# Nanobody mutations at the interface with a CaiF/GrlA family regulator

The target was a CaiF/GrlA family transcriptional regulator from Enterobacteriaceae.

Target sequence: MARKLKINPVIPECVADLKGYPLYIIVAYWGLRNNKTLTTTDVSRNFLITQQQSYDVLTYIYQEAQKQITATKRTLFNEHKRRISAFRILDIDKGILRTPKKRLHMPATTIYQLSQ

Starting nanobody, numbered sequentially along the chain: QVQLVESGGGPVEAGGSLRLSCAASGRTSSIEIMAWFRQAPGKEREFLSVLNWENGASSIADSVKGRFTMSRDPAKITVYLQMNGLKPEDTAVYYCAAGSELPYSMDNVEKYFDDWGQGTQVTVSS

Structure prediction before any mutation:
Amino acid sequence: MARKLKINPVIPECVADLKGYPLYIIVAYWGLRNNKTLTTTDVSRNFLITQQQSYDVLTYIYQEAQKQITATKRTLFNEHKRRISAFRILDIDKGILRTPKKRLHMPATTIYQLSQ
Amino acid sequence: QVQLVESGGGPVEAGGSLRLSCAASGRTSSIEIMAWFRQAPGKEREFLSVLNWENGASSIADSVKGRFTMSRDPAKITVYLQMNGLKPEDTAVYYCAAGSELPYSMDNVEKYFDDWGQGTQVTVSS
Repeated sequence: MARKLKINPVIPECVADLKGYPLYIIVAYWGLRNNKTLTTTDVSRNFLITQQQSYDVLTYIYQEAQKQITATKRTLFNEHKRRISAFRILDIDKGILRTPKKRLHMPATTIYQLSQ
Repeated sequence: QVQLVESGGGPVEAGGSLRLSCAASGRTSSIEIMAWFRQAPGKEREFLSVLNWENGASSIADSVKGRFTMSRDPAKITVYLQMNGLKPEDTAVYYCAAGSELPYSMDNVEKYFDDWGQGTQVTVSS
């Protein structure tokens, strides 16, 4: 039987209080609290997730979570002419945390739920 | 450009423990991640764990979570795989790998690791 291959996310200490929320919320708060520009590489490195997972999370924040998360995006290019997205989290509506901290009943597009 | 040498394998009884080591040398400044893989006879190489070299954080694959842990010693430029509760199905050649970036995806994950060790045999008897 084929097993699903993934790298299980590691949660940085500065957002460990948000353990149990969907990953996109945790990543958004990580960016907000650190007041820093986020790249696909930064999220991948600090959460120990693939760059595809990192890209999907940041894209979801910017494109689908706009009602609750205010972010800006800049597109850069690396040495291989690949696009590198750089995001800055400006604000998060605190109502986003009214979802219970235990397992969330969310659509599949609220992807990358943390497992214990 | 990075040389990796695994050690610590060998025979062990079921339920036992081993600690594998992987010492890195050469152009080690390029190392961003280190990983452990294994390959059992007749099977595909299996990803086990990855470690962020800068801060030591590590992630363990679900198949061995709770039994295996990964750690590092930055002074010796060495990573470890602590294996507890060993089972006969853990019998494999264990490989250390180093990469300069996180994988893009888990499809064909091995291609994202630039340097590989020769492997060390772990044999778990009943």

All structures and binding outcomes here are predictions from modeled interfaces, not measurements.

## The CDR3 tip and neighboring loops

Step 1 introduced E101R/Y104W into CDR3 of the starting design. Glu101 had only grazed target Gln51, while Tyr104 lay against target Gln51 and Gln52 and shared backbone hydrogen bonds with them. Predicted affinity was far lower, and no reliable binding pose emerged. Either the charge reversal or the larger ring may have disturbed the loop's fit against this target helix.

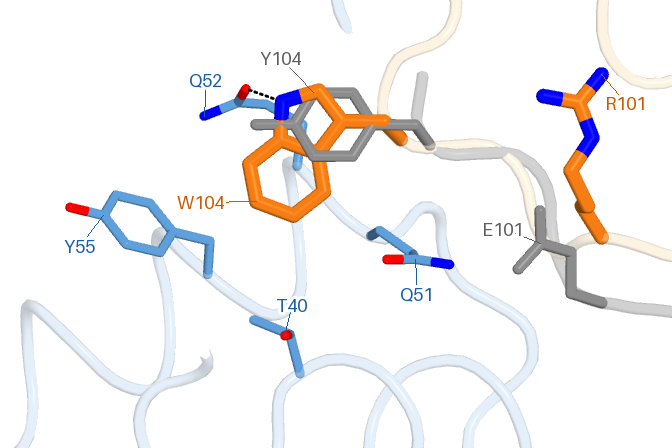
Y104W/E101R near target Gln51, Gln52 and Tyr55, with old side chains in gray, new ones in orange and target residues in blue. The close-ups each come from a single predicted structure, whose polar contacts are dashed; only those that persist from model to model count as bonds in the text.

Step 2 tested P103A/Y104S. The Pro103 backbone had been hydrogen-bonded to that of target Gln51, next to the Tyr104 contacts. The pair was computed to be highly unfavorable, and the variant could not be placed with confidence. Alanine and serine can still form backbone bonds, so the proline's rigidity or the tyrosine's packing may have been needed to position them.

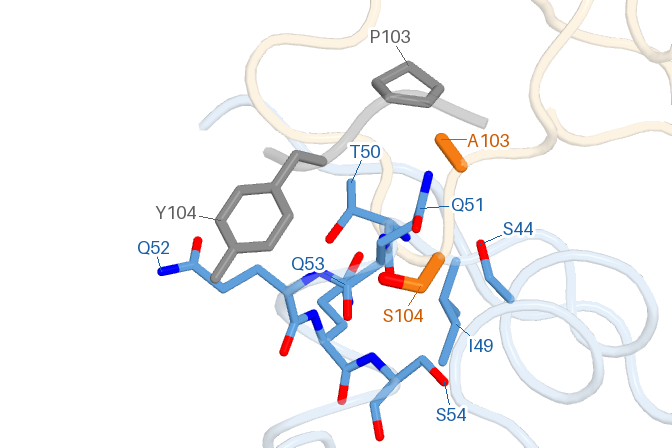
Y104S/P103A beside target Thr50, Gln51 and Gln52.

Step 3, E32W/N52Q/L102I, spanned all three CDRs. Glu32 had formed a salt bridge with target Arg45, Asn52 had hydrogen-bonded to that arginine's backbone, and Leu102 had rested on target Ser44 while its backbone bonded to target Gln51. The variant was expected to be a much weaker binder, and its pose was uncertain. Loss of the charge pair was one plausible cause, although no mutation was tested alone.

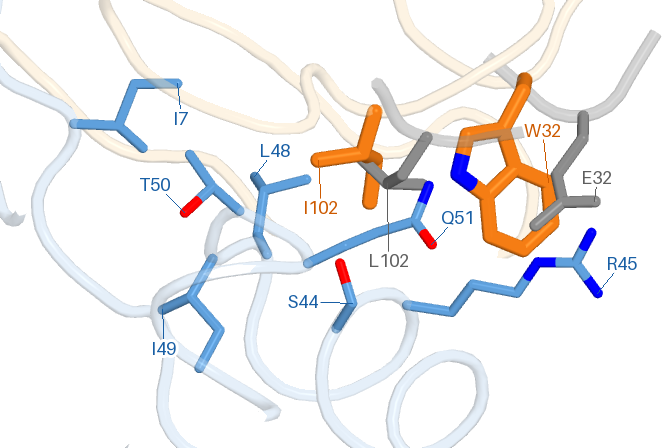
L102I/E32W with target Ser44, Arg45 and Leu48.

In step 4, N52Q/S59H altered two CDR2 residues that hydrogen-bonded to the target backbone, Asn52 at Arg45 and Ser59 at Asn8. The result was far inferior by the score and gave no dependable complex. Such bonds depend on precise reach, which the larger polar side chains may not have matched.

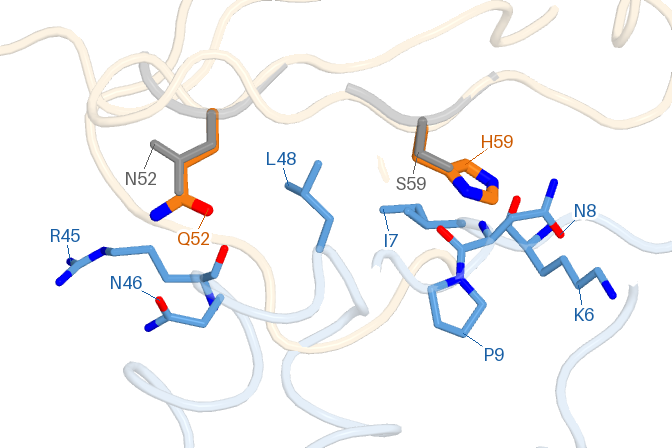
S59H/N52Q near target Asn8, Arg45 and Asn46.

Step 5 combined N52R/Y104K/S105N. Asn52 had bonded to target Arg45, Tyr104 had engaged target Gln51 and Gln52, and Ser105 had brushed target Thr50 and Gln52. Predicted affinity fell sharply, with no credible pose, so the starting design remained the current lead. Added positive charge may have been poorly tolerated, particularly beside target Arg45.

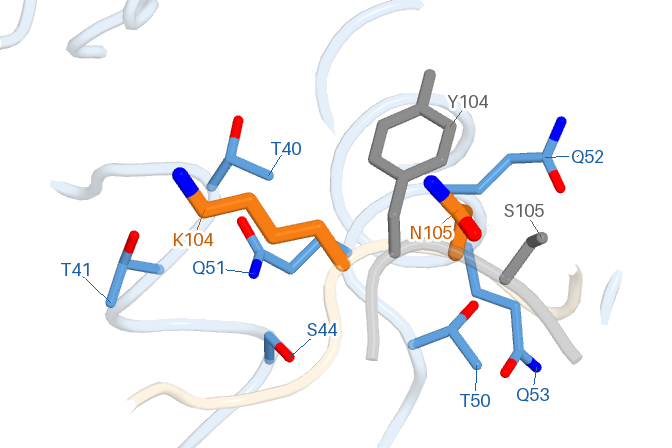
Y104K/S105N alongside target Thr50, Gln51 and Gln52.

## The CDR3 flanks and CDR2

Step 6 made M106D/N108Q in CDR3. Met106 had nestled among target Leu5, Lys6, Ile7 and Thr50, whereas Asn108 had no lasting contact. This variant was expected to be a stronger binder and became the current lead. Asp106 lay against target Lys4 and Leu5 and formed a main-chain hydrogen bond with Leu5, while framework Glu46 gained contact with target Arg3. Gln108 still had no steady partner. An acidic residue probably suited the lysine- and arginine-rich target N-terminus, although no salt bridge appeared and the two mutations were not separated.

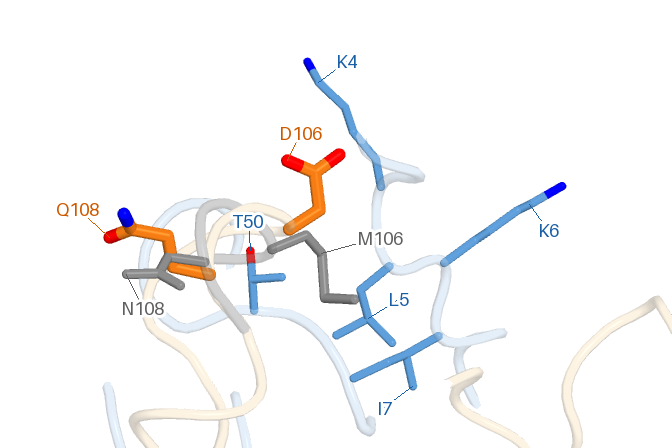
M106D/N108Q with target Lys4, Leu5, Lys6 and Ile7.

Step 7 applied N52H/S59A/D106E to that lead. Asn52 and Ser59 had bonded to the backbone of target Arg45 and Asn8, respectively, and Asp106 had engaged target Lys4 and Leu5. The combination was computed to be strongly unfavorable and left the binding mode unresolved. Glutamate preserved the charge at 106, so its extra length or the altered CDR2 hydrogen bonding was the likelier cause.

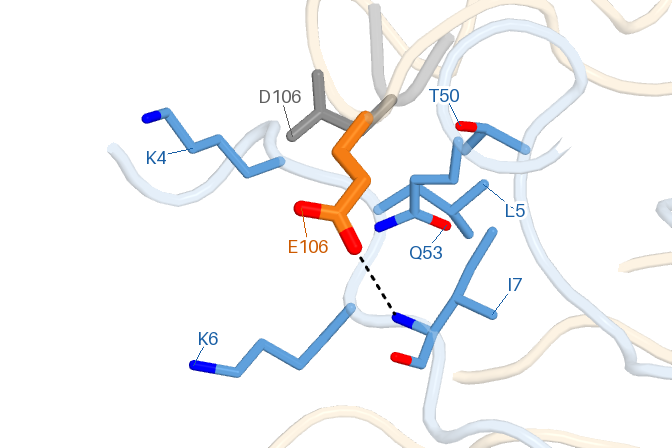
D106E near target Lys4, Leu5 and Lys6.

In step 8, the mutations were A57N/L102M. Ala57 in CDR2 had skimmed target Leu48, and Leu102 had contacted target Ser44 and Leu48 and bonded through its backbone to target Gln51. Predicted affinity was higher, and both mutations were carried forward. Met102 kept those contacts and also reached target Arg45 and Ile49, while Asn57 only lightly met target Val10 and Leu48. Packing of Glu46 on target Arg3 and of Asp106 on target Leu5 was lost. The flexible, unbranched methionine seemed to fill this partly hydrophobic surface better, though Asn57 may also have contributed.

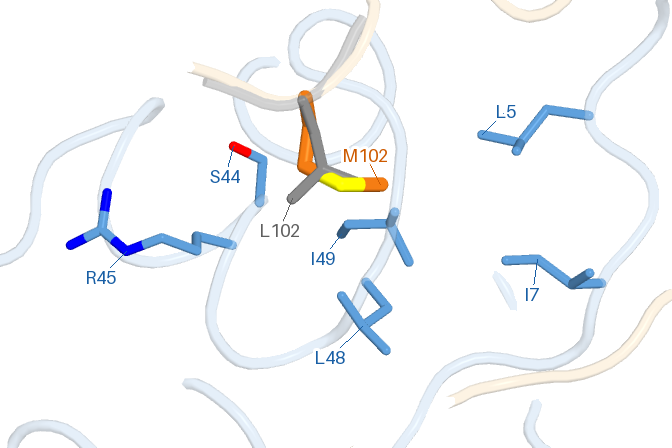
L102M among target Ser44, Arg45, Leu48 and Ile49.

Step 9 examined N55D/N57H/E101P. Asn55 had marginal contact with target Asn46, as did Asn57 with target Val10 and Leu48, while Glu101 now hydrogen-bonded to target Gln51. By the score, the variant was greatly inferior to the current lead, and no trustworthy pose was found. Proline would remove the glutamate's polar group and restrict the CDR3 backbone, which may explain the result.

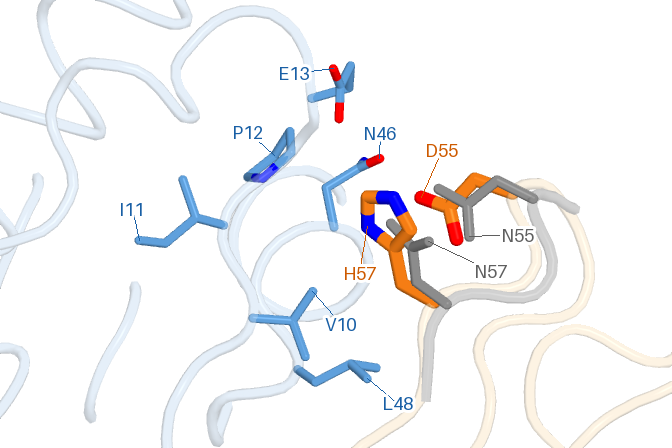
N57H/N55D near target Val10, Asn46 and Leu48.

Step 10 placed two aspartates in CDR3 through S105D/E110D. Ser105 had just reached target Thr50, and Glu110 had no persistent contact. Predicted affinity was essentially unchanged, and the current lead was kept. Asp105 grazed target Thr50 and Gln52, and Asp110 found no stable partner, suggesting that both positions were peripheral in this pose.

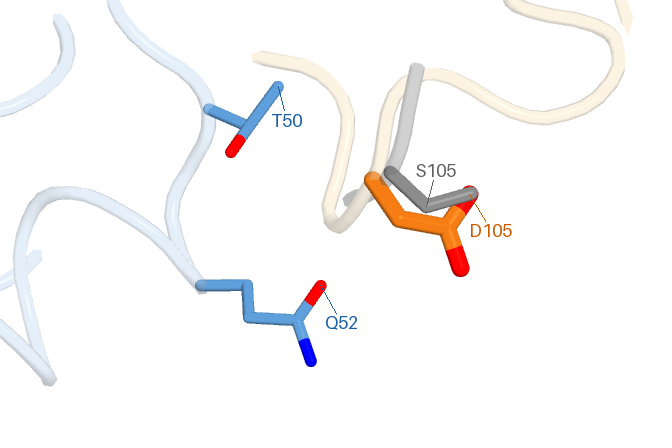
S105D beside target Thr50 and Gln52.

Step 11 introduced E101H/D106W/V109T. Glu101 had bonded to target Gln51, and both Asp106 and Val109 had engaged target Leu5, through a backbone bond and packing, respectively. A far weaker binder was expected, with no well-defined complex. Tryptophan may have crowded the target's N-terminal segment, and removing two acidic residues may have reduced attraction to this basic target.

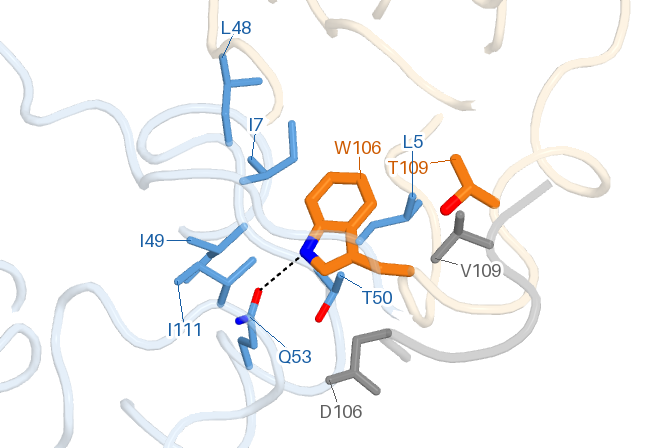
D106W/V109T with target Leu5, Ile7 and Thr50.

## CDR2 and the length of CDR3

Step 12 comprised S58A/S59G/E110D. Ser58 had brushed target Val10 and Leu48, Ser59 had bonded to the backbone of target Asn8, and Glu110 had lacked a steady contact. The set was computed to be favorable and became the current lead. Ala58 remained peripheral, and Gly59 gave up the hydrogen bond, only skimming target Ile7, Val10 and Leu48. Asp110 now lay against target Arg3 and formed a salt bridge with it. Framework Glu44 and Glu46 gained packing with target Ala2, and framework Phe47 formed a backbone hydrogen bond to it. Because Asp110 had made no such bridge in step 10, the smaller CDR2 residues may have helped the target N-terminus settle differently.

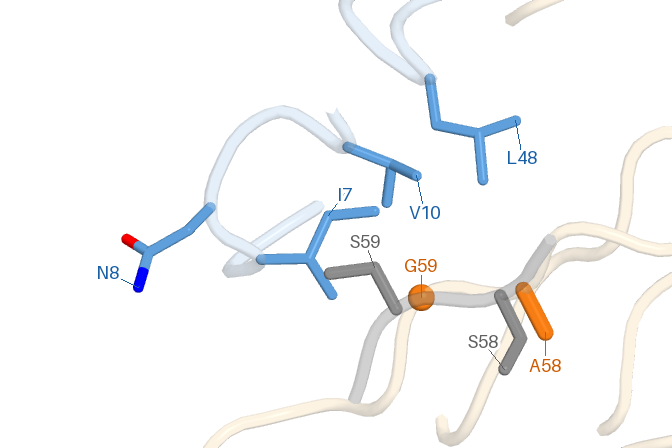
S59G/S58A near target Ile7, Asn8, Val10 and Leu48.

Step 13 tested E32S/Y104N/D106P. Glu32 had paired with target Arg45, Tyr104 had packed against and hydrogen-bonded to target Gln52, and the Asp106 backbone had bonded to target Leu5. Predicted affinity was much lower, and the pose could not be established. Each mutation could have contributed, since serine lacks the charge, asparagine the ring and proline the backbone amide hydrogen.

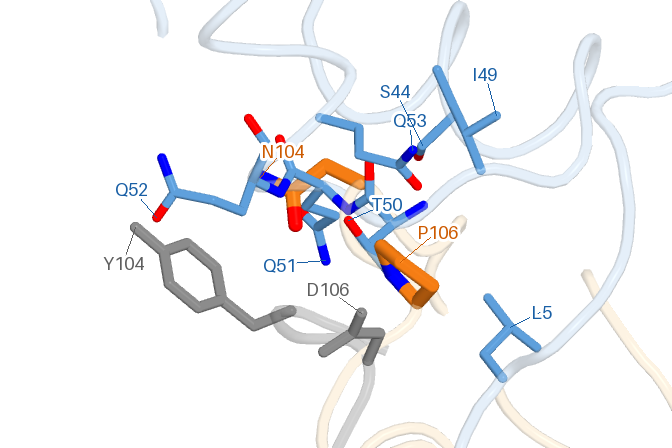
Y104N/D106P with target Leu5, Gln51 and Gln52.

In step 14, N52L/D110E changed the asparagine bonded to the backbone of target Arg45 and the aspartate paired with target Arg3. The variant was markedly inferior by the score. Leu52 still touched target Arg45 but lost the hydrogen bond, whereas Glu110 retained the salt bridge. CDR3 gained packing with target Arg3, Leu5 and Arg45, while binder Glu44, Val50 and Asn57 lost theirs with target Ala2, Leu48 and Val10, respectively. The missing Asn52 bond was the likelier explanation, consistent with every other variant that replaced this residue.

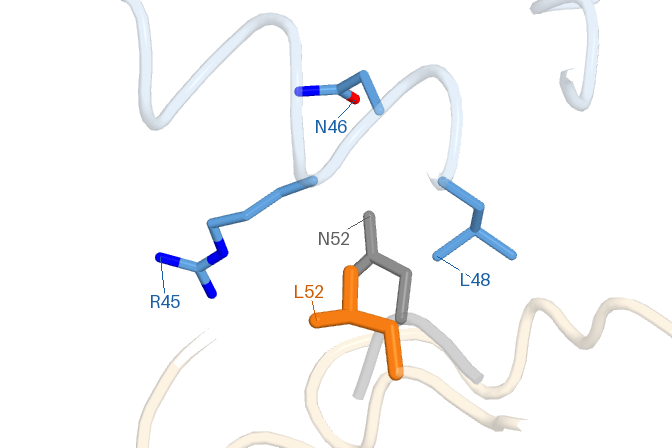
N52L beside target Arg45, Asn46 and Leu48.

Step 15 made P103Q/D110Q. Pro103 had shared a backbone bond with target Gln51, and Asp110 had formed the salt bridge with target Arg3. The change was computed to be very unfavorable and yielded no convincing pose. A looser CDR3 tip, loss of the negative charge, or both may have been responsible.

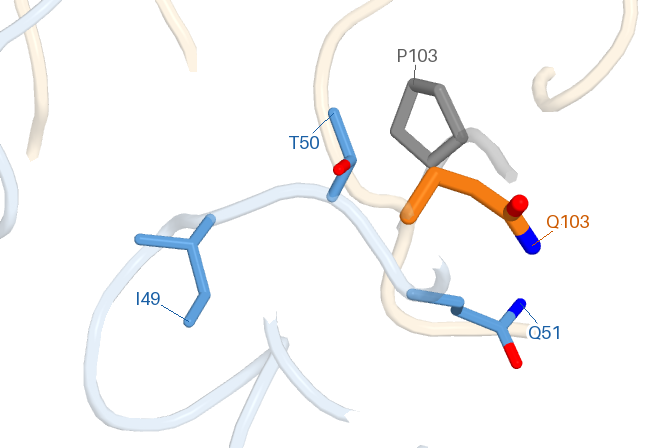
P103Q near target Ile49, Thr50 and Gln51.

Step 16 introduced E54Y/D110K. Glu54 in CDR2 had only grazed target Arg45, while Asp110 had paired with target Arg3. This variant was expected to be a much weaker binder than the current lead. Tyr54 rested on target Arg45, and binder Asn55 and Asn57 gained bonds to the backbone of target Arg45 and Asn46. However, Lys110 had no steady partner, and the framework contacts with target Ala2 disappeared. Charge reversal probably displaced the basic target N-terminus, outweighing the new CDR2 contacts.

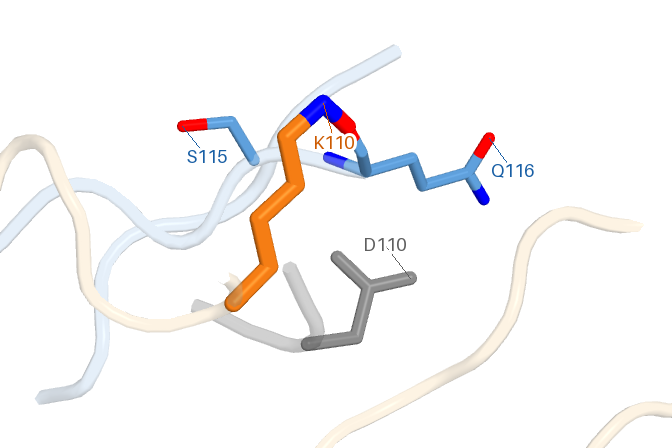
D110K with target Ser115 and Gln116.

## The whole interface

The best design came from step 12 and carried A57N/S58A/S59G/L102M/M106D/N108Q/E110D. Its predicted affinity was far higher than that of the starting nanobody, and its interface was modeled with confidence.

Final sequence: QVQLVESGGGPVEAGGSLRLSCAASGRTSSIEIMAWFRQAPGKEREFLSVLNWENGNAGIADSVKGRFTMSRDPAKITVYLQMNGLKPEDTAVYYCAAGSEMPYSDDQVDKYFDDWGQGTQVTVSS

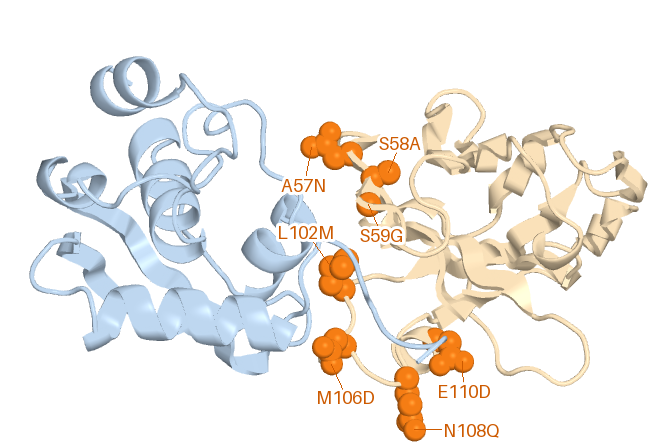
The final complex, with the target in pale blue, the binder in pale orange and side chains that differ from the start as orange spheres.

The predictions favored a binder that engaged three target regions. At target Arg45, they favored an acidic Glu32 for the salt bridge and a short, polar Asn52 for the backbone hydrogen bond. Across target Ser44, Leu48, Ile49, Gln51 and Gln52, they favored a hydrogen-bonding Glu101, a flexible hydrophobic Met102, and a rigid Pro103 and aromatic Tyr104 paired with the target backbone. Along the basic target N-terminus, they favored acidic side chains at binder positions 44, 106 and 110, supported by packing and backbone bonds from Phe47, Gln108 and Val109. Small residues at binder positions 58 and 59 accompanied this arrangement.

The predictions disfavored variants that replaced binder Glu32, Asn52, Glu101, Pro103 or Tyr104, placed glutamate, tryptophan or proline at 106, or removed the negative charge at 110. Every step combined mutations, so these preferences for individual positions remained inferences.